# Substitutions in a minibinder against ribosomal protein uL24

The target was bacterial uL24, a protein of the large ribosomal subunit. Its binding site spanned strands and loops, where hydrophobic side chains lay among positively charged lysines and arginine.

Target sequence: MSKVNKSRLSHRPTIRLKKGDTVIIRGGADKGKTGKITAVLPKTASVIIEGVGSRKRHIHPNRHQPRGGTKDIQVPVPVSKVSLVFGGKPTRIGYALKKDGSKTRVARSAGNKEIK

Starting minibinder, 76 residues: GEEEEMELEYFLTDEAADRAIEYFRERGYSLFSDDEIERIIRNIVYELAGNKLSDKTKEEMTKTTFYVVIYKLDNQ

Predicted starting complex, target first:
Amino acid sequence: MSKVNKSRLSHRPTIRLKKGDTVIIRGGADKGKTGKITAVLPKTASVIIEGVGSRKRHIHPNRHQPRGGTKDIQVPVPVSKVSLVFGGKPTRIGYALKKDGSKTRVARSAGNKEIK
Amino acid sequence: GEEEEMELEYFLTDEAADRAIEYFRERGYSLFSDDEIERIIRNIVYELAGNKLSDKTKEEMTKTTFYVVIYKLDNQ
Repeated sequence: MSKVNKSRLSHRPTIRLKKGDTVIIRGGADKGKTGKITAVLPKTASVIIEGVGSRKRHIHPNRHQPRGGTKDIQVPVPVSKVSLVFGGKPTRIGYALKKDGSKTRVARSAGNKEIK
Repeated sequence: GEEEEMELEYFLTDEAADRAIEYFRERGYSLFSDDEIERIIRNIVYELAGNKLSDKTKEEMTKTTFYVVIYKLDNQ
């Protein structure tokens, strides 16, 4: 008897944001900051944004850095906290069907203009 | 096409992060330097992606996977 788990794999959330999109943070400590998406993480519904979500990481002394130190790392940001910026304005993402049957992203706040 | 490669990159980045997290949890995360963590992650990324993605993309995936792993394991 097949397990129900096979059907659950088809319900994984779809991320409408893509690498290269400019986004704005809508909440939290980084609210109002903007940046370009450098990574998309569908499993956790999150993105990494250039220049946003930085924190310090302590480096213990080792052979290559005998005195240790700190470095900046970028942390994932939930997609629920970001909005795509199109034409300098936040927008919701929609889809339009092209004549060849494929879908393309559109910016709802910009009269459904195509988002490349 | 290009969209299919992008989806493969996203999927394999998630897989690389999962494998790396398991690897470090089994062996003691605190025992590894950041350089060692990055090297192990790079090896996992290159093994998963093979020739399906460019070296540039694999290096970007390595950096991304490193951030994900550090975020997950530093917070436990």

All structures and binding outcomes described here were computed, and none came from an experiment.

In the starting model, binder helix 1 lay against the target's Lys18, Lys19 and Lys43. Helix 2 approached the target's Arg57 and His64, while helix 3 covered a hydrophobic surface that included Leu41, Ile48 and Ile73. Each trial made one or two substitutions in the template, meaning the best design up to that point, and was judged against it.

## The lysine loops and the helices facing them

Trial 1 made Tyr10Trp/Glu60His. Tyr10, on binder helix 1, had hydrogen-bonded to the backbone of target Lys19 and rested against Val40 and Pro42, while Glu60, on helix 3, had formed a salt bridge with that same lysine. The pair was predicted to be strongly destabilizing for binding. The variant could not be placed reliably on the target. Losing the tyrosine hydroxyl or the negative charge could each have weakened the hold on Lys19, but this trial did not separate them.

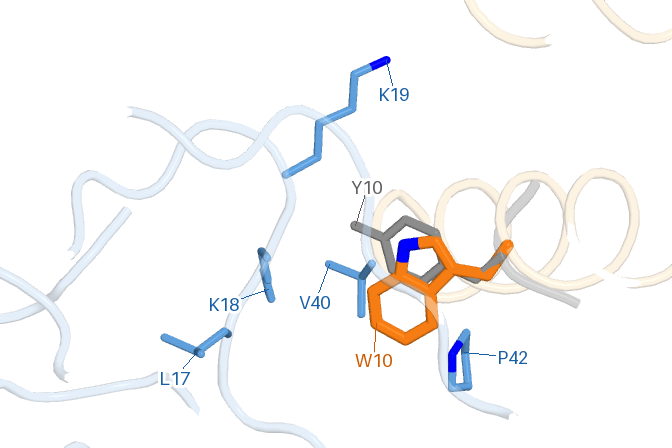
Tyr10Trp near target Leu17, Lys18, Lys19, Val40 and Pro42, with the old side chain in gray, the new one in orange and target residues in blue. Here and below, any dashes link polar atoms that lie close in one sampled model; the text counts only contacts that most of the models share.

Trial 2 introduced Glu9Arg/Tyr67Arg. Glu9, on binder helix 1, had paired with target Lys19, and Tyr67, on helix 3, had covered target Ile48, Ile73 and Gln74. These substitutions badly hurt predicted binding, and no dependable bound arrangement emerged. One plausibly put a positive charge beside a lysine and the other put one over hydrophobic side chains, so either could have been costly.

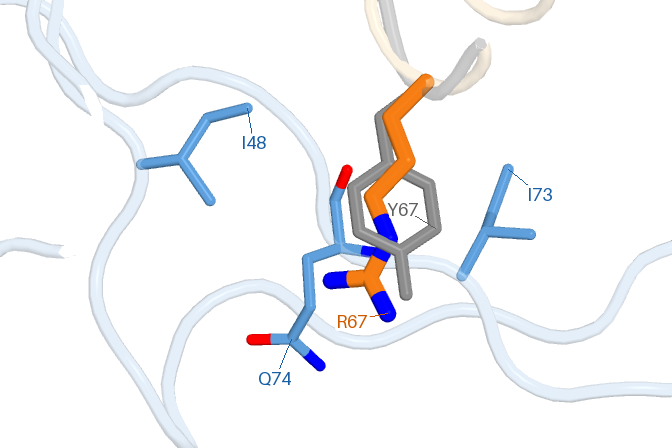
Tyr67Arg, superimposed on the earlier design's pose, with target Ile48, Ile73 and Gln74.

Trial 3 tested Lys63Glu on helix 3, where the binder's lysine had made no lasting contact with the target. Of the two designs, the better predicted binder was the template. The variant's position on the target was uncertain, and the contacts offered no explanation. Extra negative charge was evidently no automatic advantage against this basic site.

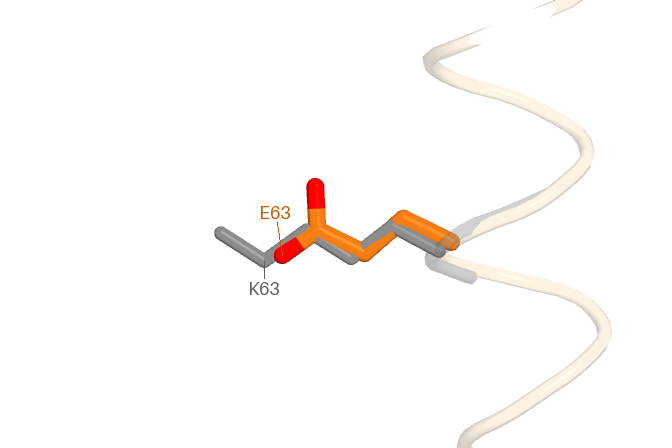
Lys63Glu on the binder, with no target residue near enough to draw.

Trial 4 made Asp14Ile on helix 1. The aspartate had lain against target Lys43 and hydrogen-bonded to its backbone. This variant was computed to bind far worse, with no well-defined complex. An isoleucine side chain cannot form that hydrogen bond, which suggested that a small polar group helped locate the helix on this loop.

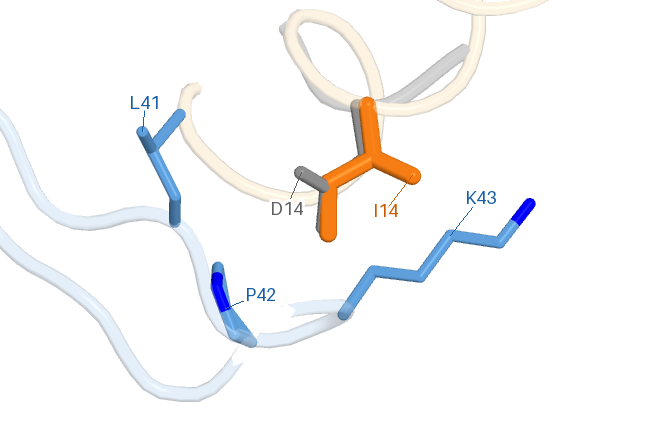
Asp14Ile, overlaid on the earlier design's pose, with target Leu41, Pro42 and Lys43.

## Around target Arg57, His64 and Lys43

Trial 5 combined Asp35His/Asn75Asp. Asp35, on binder helix 2, had leaned on target His64, and Asn75, near the end of helix 3, had only grazed target Arg55. The binder bearing both substitutions fell far short of the template in predicted binding. Its contacts could not be assigned with confidence, and neither substitution could be blamed individually.

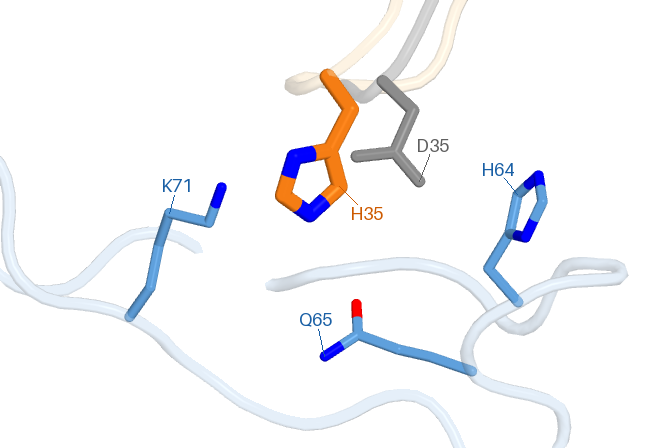
Asp35His, laid onto the earlier design's pose, with target His64, Gln65 and Lys71.

Trial 6 made Asp34Leu/Asn75Tyr. Asp34, on binder helix 2, had sat against target Arg57 and formed a salt bridge with it, while binder Asn75 had brushed target Arg55. The complex was predicted to be about as tight as that of the template, which was kept.

Leu34 gave up the salt bridge but packed against target Arg57, Ile59 and Lys71, and Tyr75 remained at the fringe. Binder Phe66 and Asp74 also gained packing against target Lys71 and Arg57, respectively. Lysine and arginine have hydrocarbon stems behind their charged tips, so added nonpolar contact may have offset the lost charge pair.

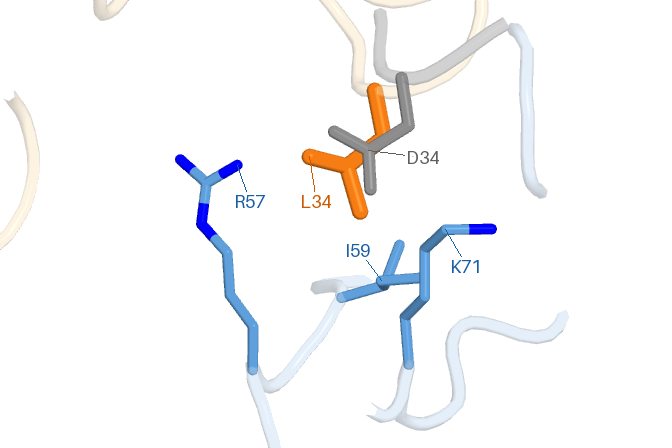
Asp34Leu beside target Arg57, Ile59 and Lys71.

Trial 7 placed Thr57Glu/Asp74Glu on helix 3. The binder's Thr57 had lacked a steady partner, whereas its Asp74 had formed a salt bridge with target Arg57. The computed verdict was a large loss of binding, and the variant had no trustworthy pose. Glutamate keeps the charge of aspartate but reaches one carbon farther, which might have upset the bridge, although Thr57Glu could also have contributed.

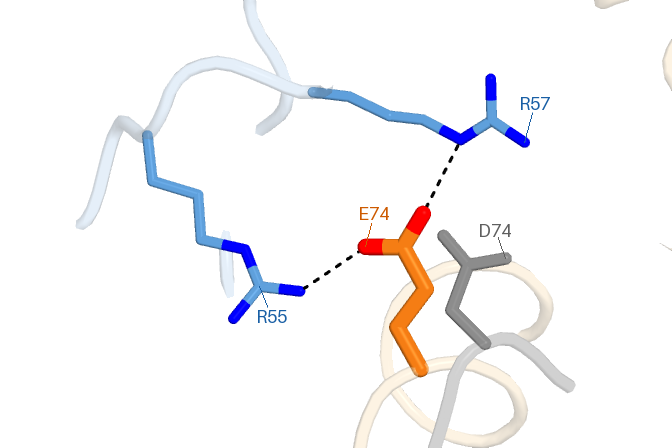
Asp74Glu beside target Arg55 and Arg57.

Trial 8 changed helix 1 with Phe11Ile/Asp14Lys. Binder Phe11 had made only glancing contact with target Arg12, and binder Asp14 had held the backbone of target Lys43. The pair greatly harmed predicted binding and left the binding mode unresolved. Like isoleucine, lysine could not have replaced the aspartate as a hydrogen-bond acceptor, and it may also have repelled Lys43. The part played by Phe11Ile remained unknown.

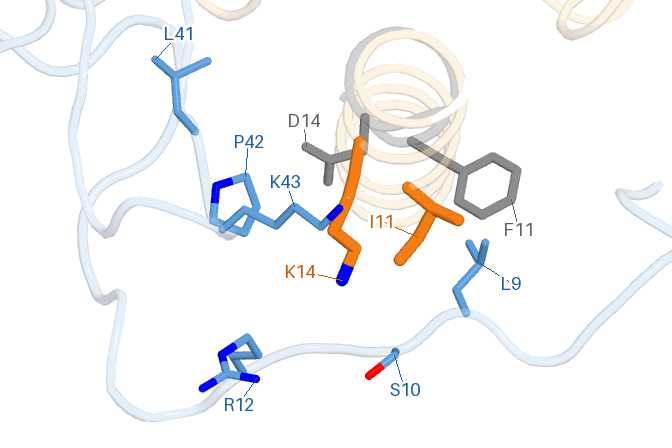
Phe11Ile/Asp14Lys with target Leu9, Ser10, Arg12, Leu41, Pro42 and Lys43.

## Helix 3, from the target strands to Lys19

Trial 9 made Ile70Val on helix 3, where the isoleucine had touched target Arg57 and Ile73. Between template and variant, the better predicted binder was the variant, by a wide margin. Val70 still met Arg57 but no longer reached Ile73 in this model, so added contact did not explain the gain. Valine keeps the branched, hydrophobic character of isoleucine with one carbon fewer, and it may have let the helix settle more comfortably. This variant became the template.

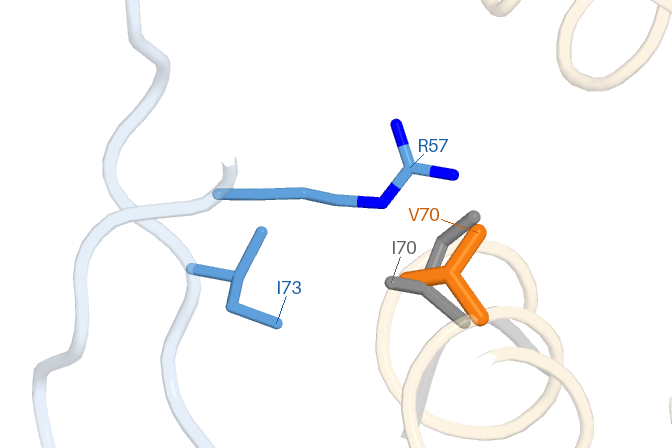
Ile70Val beside target Arg57 and Ile73.

Trial 10 tested Glu60Lys, replacing the helix 3 glutamate that had paired with target Lys19. This variant was expected to bind much more weakly than the new template. Lys60 lay close to the target's lysine, so an attraction had probably become a repulsion. A need for negative charge here would also fit the earlier variant containing Glu60His.

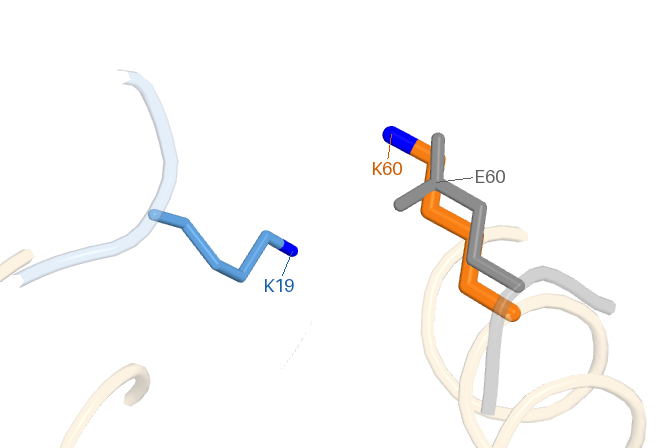
Glu60Lys beside target Lys19.

## The region of target Arg57 to Gln65

Trial 11 made Ser33Leu in the loop before helix 2, where the serine had no persistent target contact. The binder bearing it greatly underperformed the template in the predictions and took up no clear position on the target. No lost contact accounted for this, though a bulky hydrophobic residue might have disturbed the loop's shape.

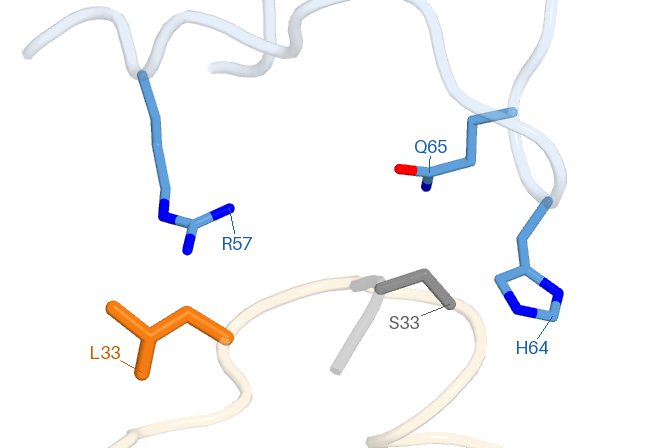
Ser33Leu, superimposed on the earlier design's pose, with target Arg57, His64 and Gln65.

Trial 12 tested Asp35His alone. In the current template, this helix 2 aspartate had no steady contact with the target. The modelled complex was likely much looser, and its geometry was uncertain. The histidine was therefore damaging without Asn75Asp, for reasons the contacts did not reveal. Aspartate often stabilizes the beginning of a helix, and its charge may also have suited the basic surface nearby.

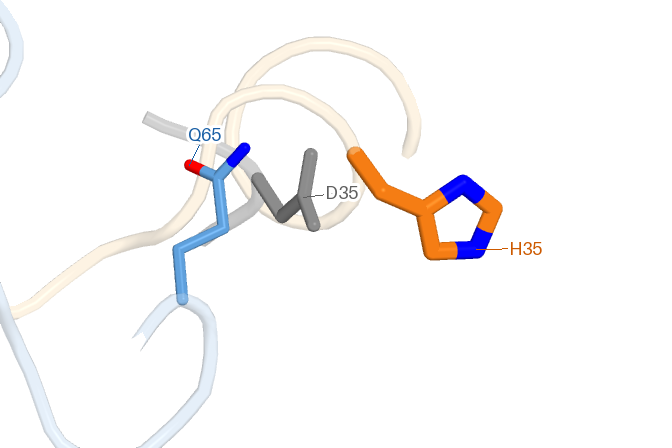
Asp35His near target Gln65.

Trial 13 isolated Asp74Glu, at the helix 3 position that had formed a salt bridge with target Arg57. The substitution was computed to be severely destabilizing for binding, and no convincing complex was obtained. Because the charge was unchanged, the likely cause was the length or flexibility of the side chain. A salt bridge depends on placement as well as charge, so even a conservative exchange can be expensive.

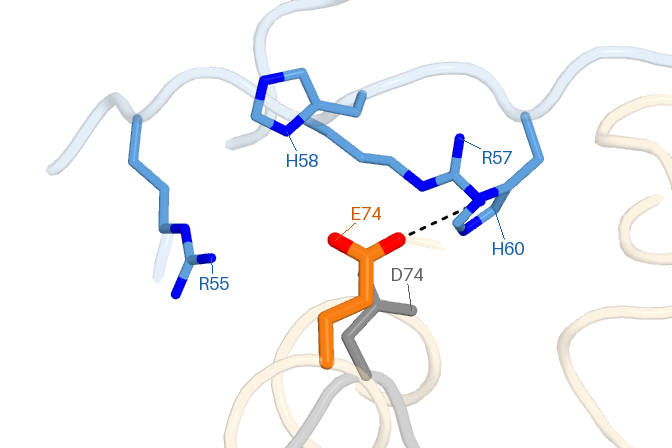
Asp74Glu with target Arg55, Arg57, His58 and His60.

## Target Lys71 to Gln74 and the flanking charges

Trial 14 made Phe66Tyr/Tyr67Asn on helix 3. Binder Phe66 had only skimmed target Lys71 and Ile73, while binder Tyr67 had rested on target Ile48, Ile73 and Gln74. Together the substitutions helped predicted binding, and both joined Val70 in the template.

Tyr66 now packed against target Lys71 and Ile73. Asn67 lost the contact with target Ile48, kept those with Ile73 and Gln74, and added a hydrogen bond to the Gln74 backbone. Binder Asp34 also gained contact with target Ile59. A short, neutral amide may have matched the exposed strand backbone in a way that the long, charged arginine of trial 2 could not, but the gain belonged to the pair, since neither substitution was tested alone.

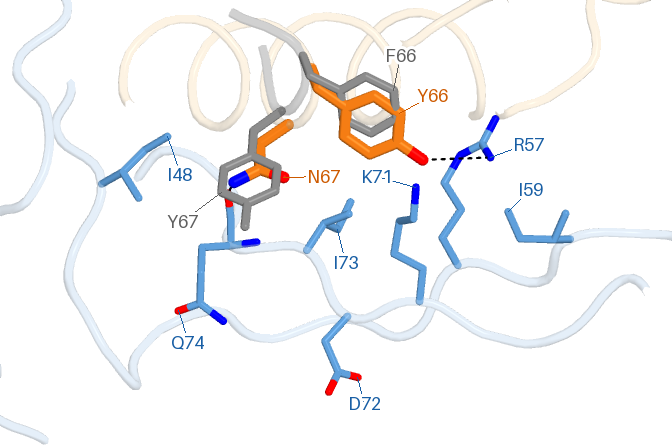
Phe66Tyr/Tyr67Asn with target Ile48, Arg57, Ile59, Lys71, Asp72, Ile73 and Gln74.

Trial 15 introduced Glu9Arg/Glu36Arg. Binder Glu9 had formed a salt bridge with target Lys19, and Glu36, on helix 2, had lightly touched target His64. The variant was predicted to bind far worse. Arg9 brought a like charge close to Lys19, binder Tyr10 lost its packing against that lysine, and Arg36 found no stable partner. Repulsion at position 9 was a reasonable inference and agreed with trial 2, although both trials carried a second substitution.

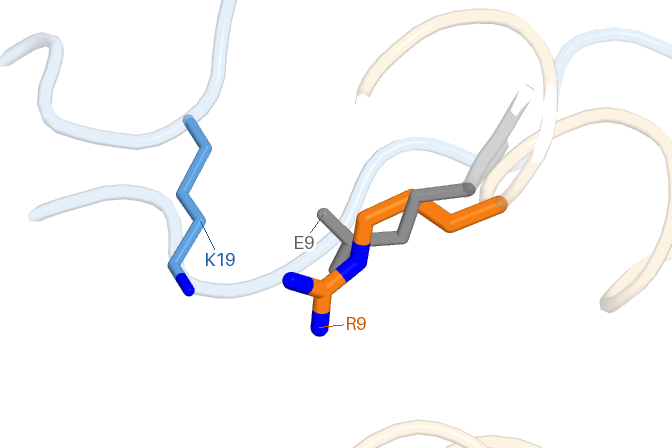
Glu9Arg beside target Lys19.

Trial 16 made Tyr10Met/Asp34Asn. Binder Tyr10 had contacted target Lys19, Val40 and Pro42 and hydrogen-bonded to the Lys19 backbone. Binder Asp34 by now had salt bridges to target Arg57 and Lys71, contact with Ile59 and a backbone hydrogen bond to Gln65. The binder bearing this pair ranked far below the template in predicted binding.

Met10 retained only the contacts with target Val40 and Pro42. Asn34 stayed against target Ile59 and hydrogen-bonded to Arg57, but the salt bridges and the bond to Gln65 were gone. Lost polar interactions at either position could have explained the decline.

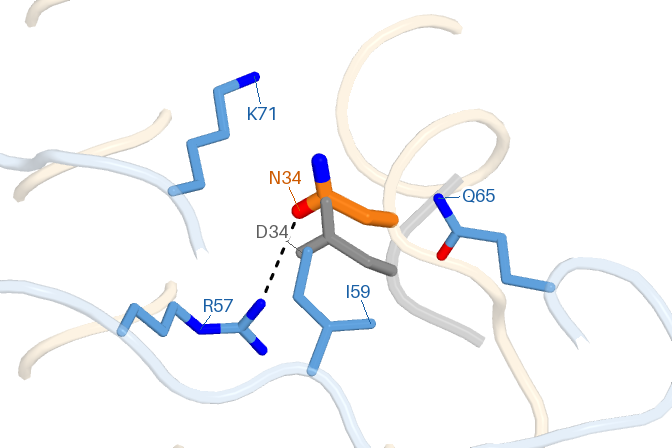
Asp34Asn with target Arg57, Ile59, Gln65 and Lys71.

Trial 17 tested Asp34Ala alone, trimming the residue that had engaged target Arg57, Ile59, Gln65 and Lys71. The complex was predicted to be much looser than the template's. Ala34 touched only Ile59, and binder Tyr10 lost its packing against target Lys19. Alanine probably failed because it supplied neither the charge of aspartate nor the bulk that may have compensated in the leucine variant of trial 6.

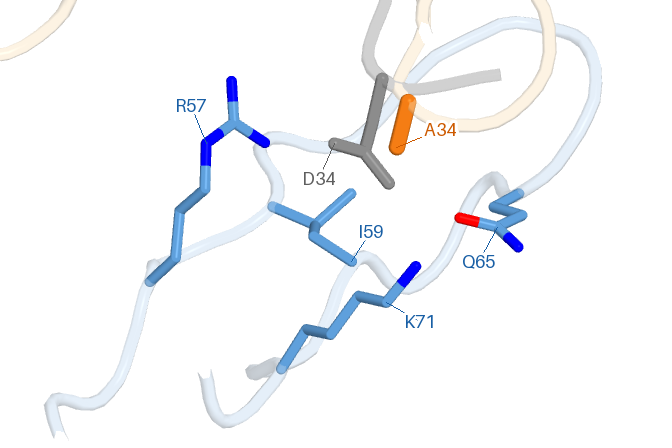
Asp34Ala with target Arg57, Ile59, Gln65 and Lys71.

## The whole interface

The best design was the variant from trial 14, carrying Phe66Tyr/Tyr67Asn/Ile70Val. It was predicted to bind far better than the starting design, and its interface was modelled with confidence.

Final sequence: GEEEEMELEYFLTDEAADRAIEYFRERGYSLFSDDEIERIIRNIVYELAGNKLSDKTKEEMTKTTYNVVVYKLDNQ

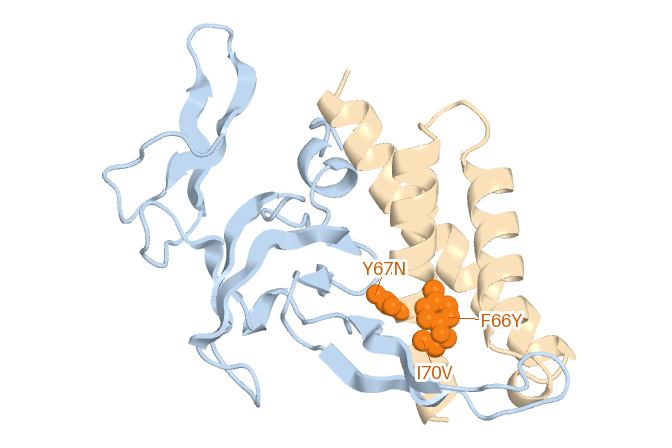
The final complex, with the target in pale blue, the binder in pale orange and the side chains that differ from the start as orange spheres.

The predictions favored precisely placed acidic side chains around a hydrophobic center. Binder Glu9 and Glu60 paired with target Lys19, Asp34 with target Arg57 and Lys71, and Asp74 with target Arg57. Binder Glu3, Asp18 and Glu38 formed further salt bridges but were never varied. Binder Tyr10, Asp14 and Asn67 supplied hydrogen bonds to the target backbone at Lys19, Lys43 and Gln74, respectively.

On helix 3, the models preferred valine to isoleucine at position 70, and tyrosine at 66 together with asparagine at 67. The binder's unchanged Thr64, Val68 and Tyr71 covered target Ala39, Leu41, Val75 and Pro76.

The predictions argued against positive charges facing target Lys19, removing the hydrogen-bond acceptor at binder position 14, lengthening Asp74, and losing the charge of Asp34 without added packing. They also favored keeping binder Ser33, Asp35 and Lys63 over the replacements tried, so a residue without a steady target contact was not necessarily free to change.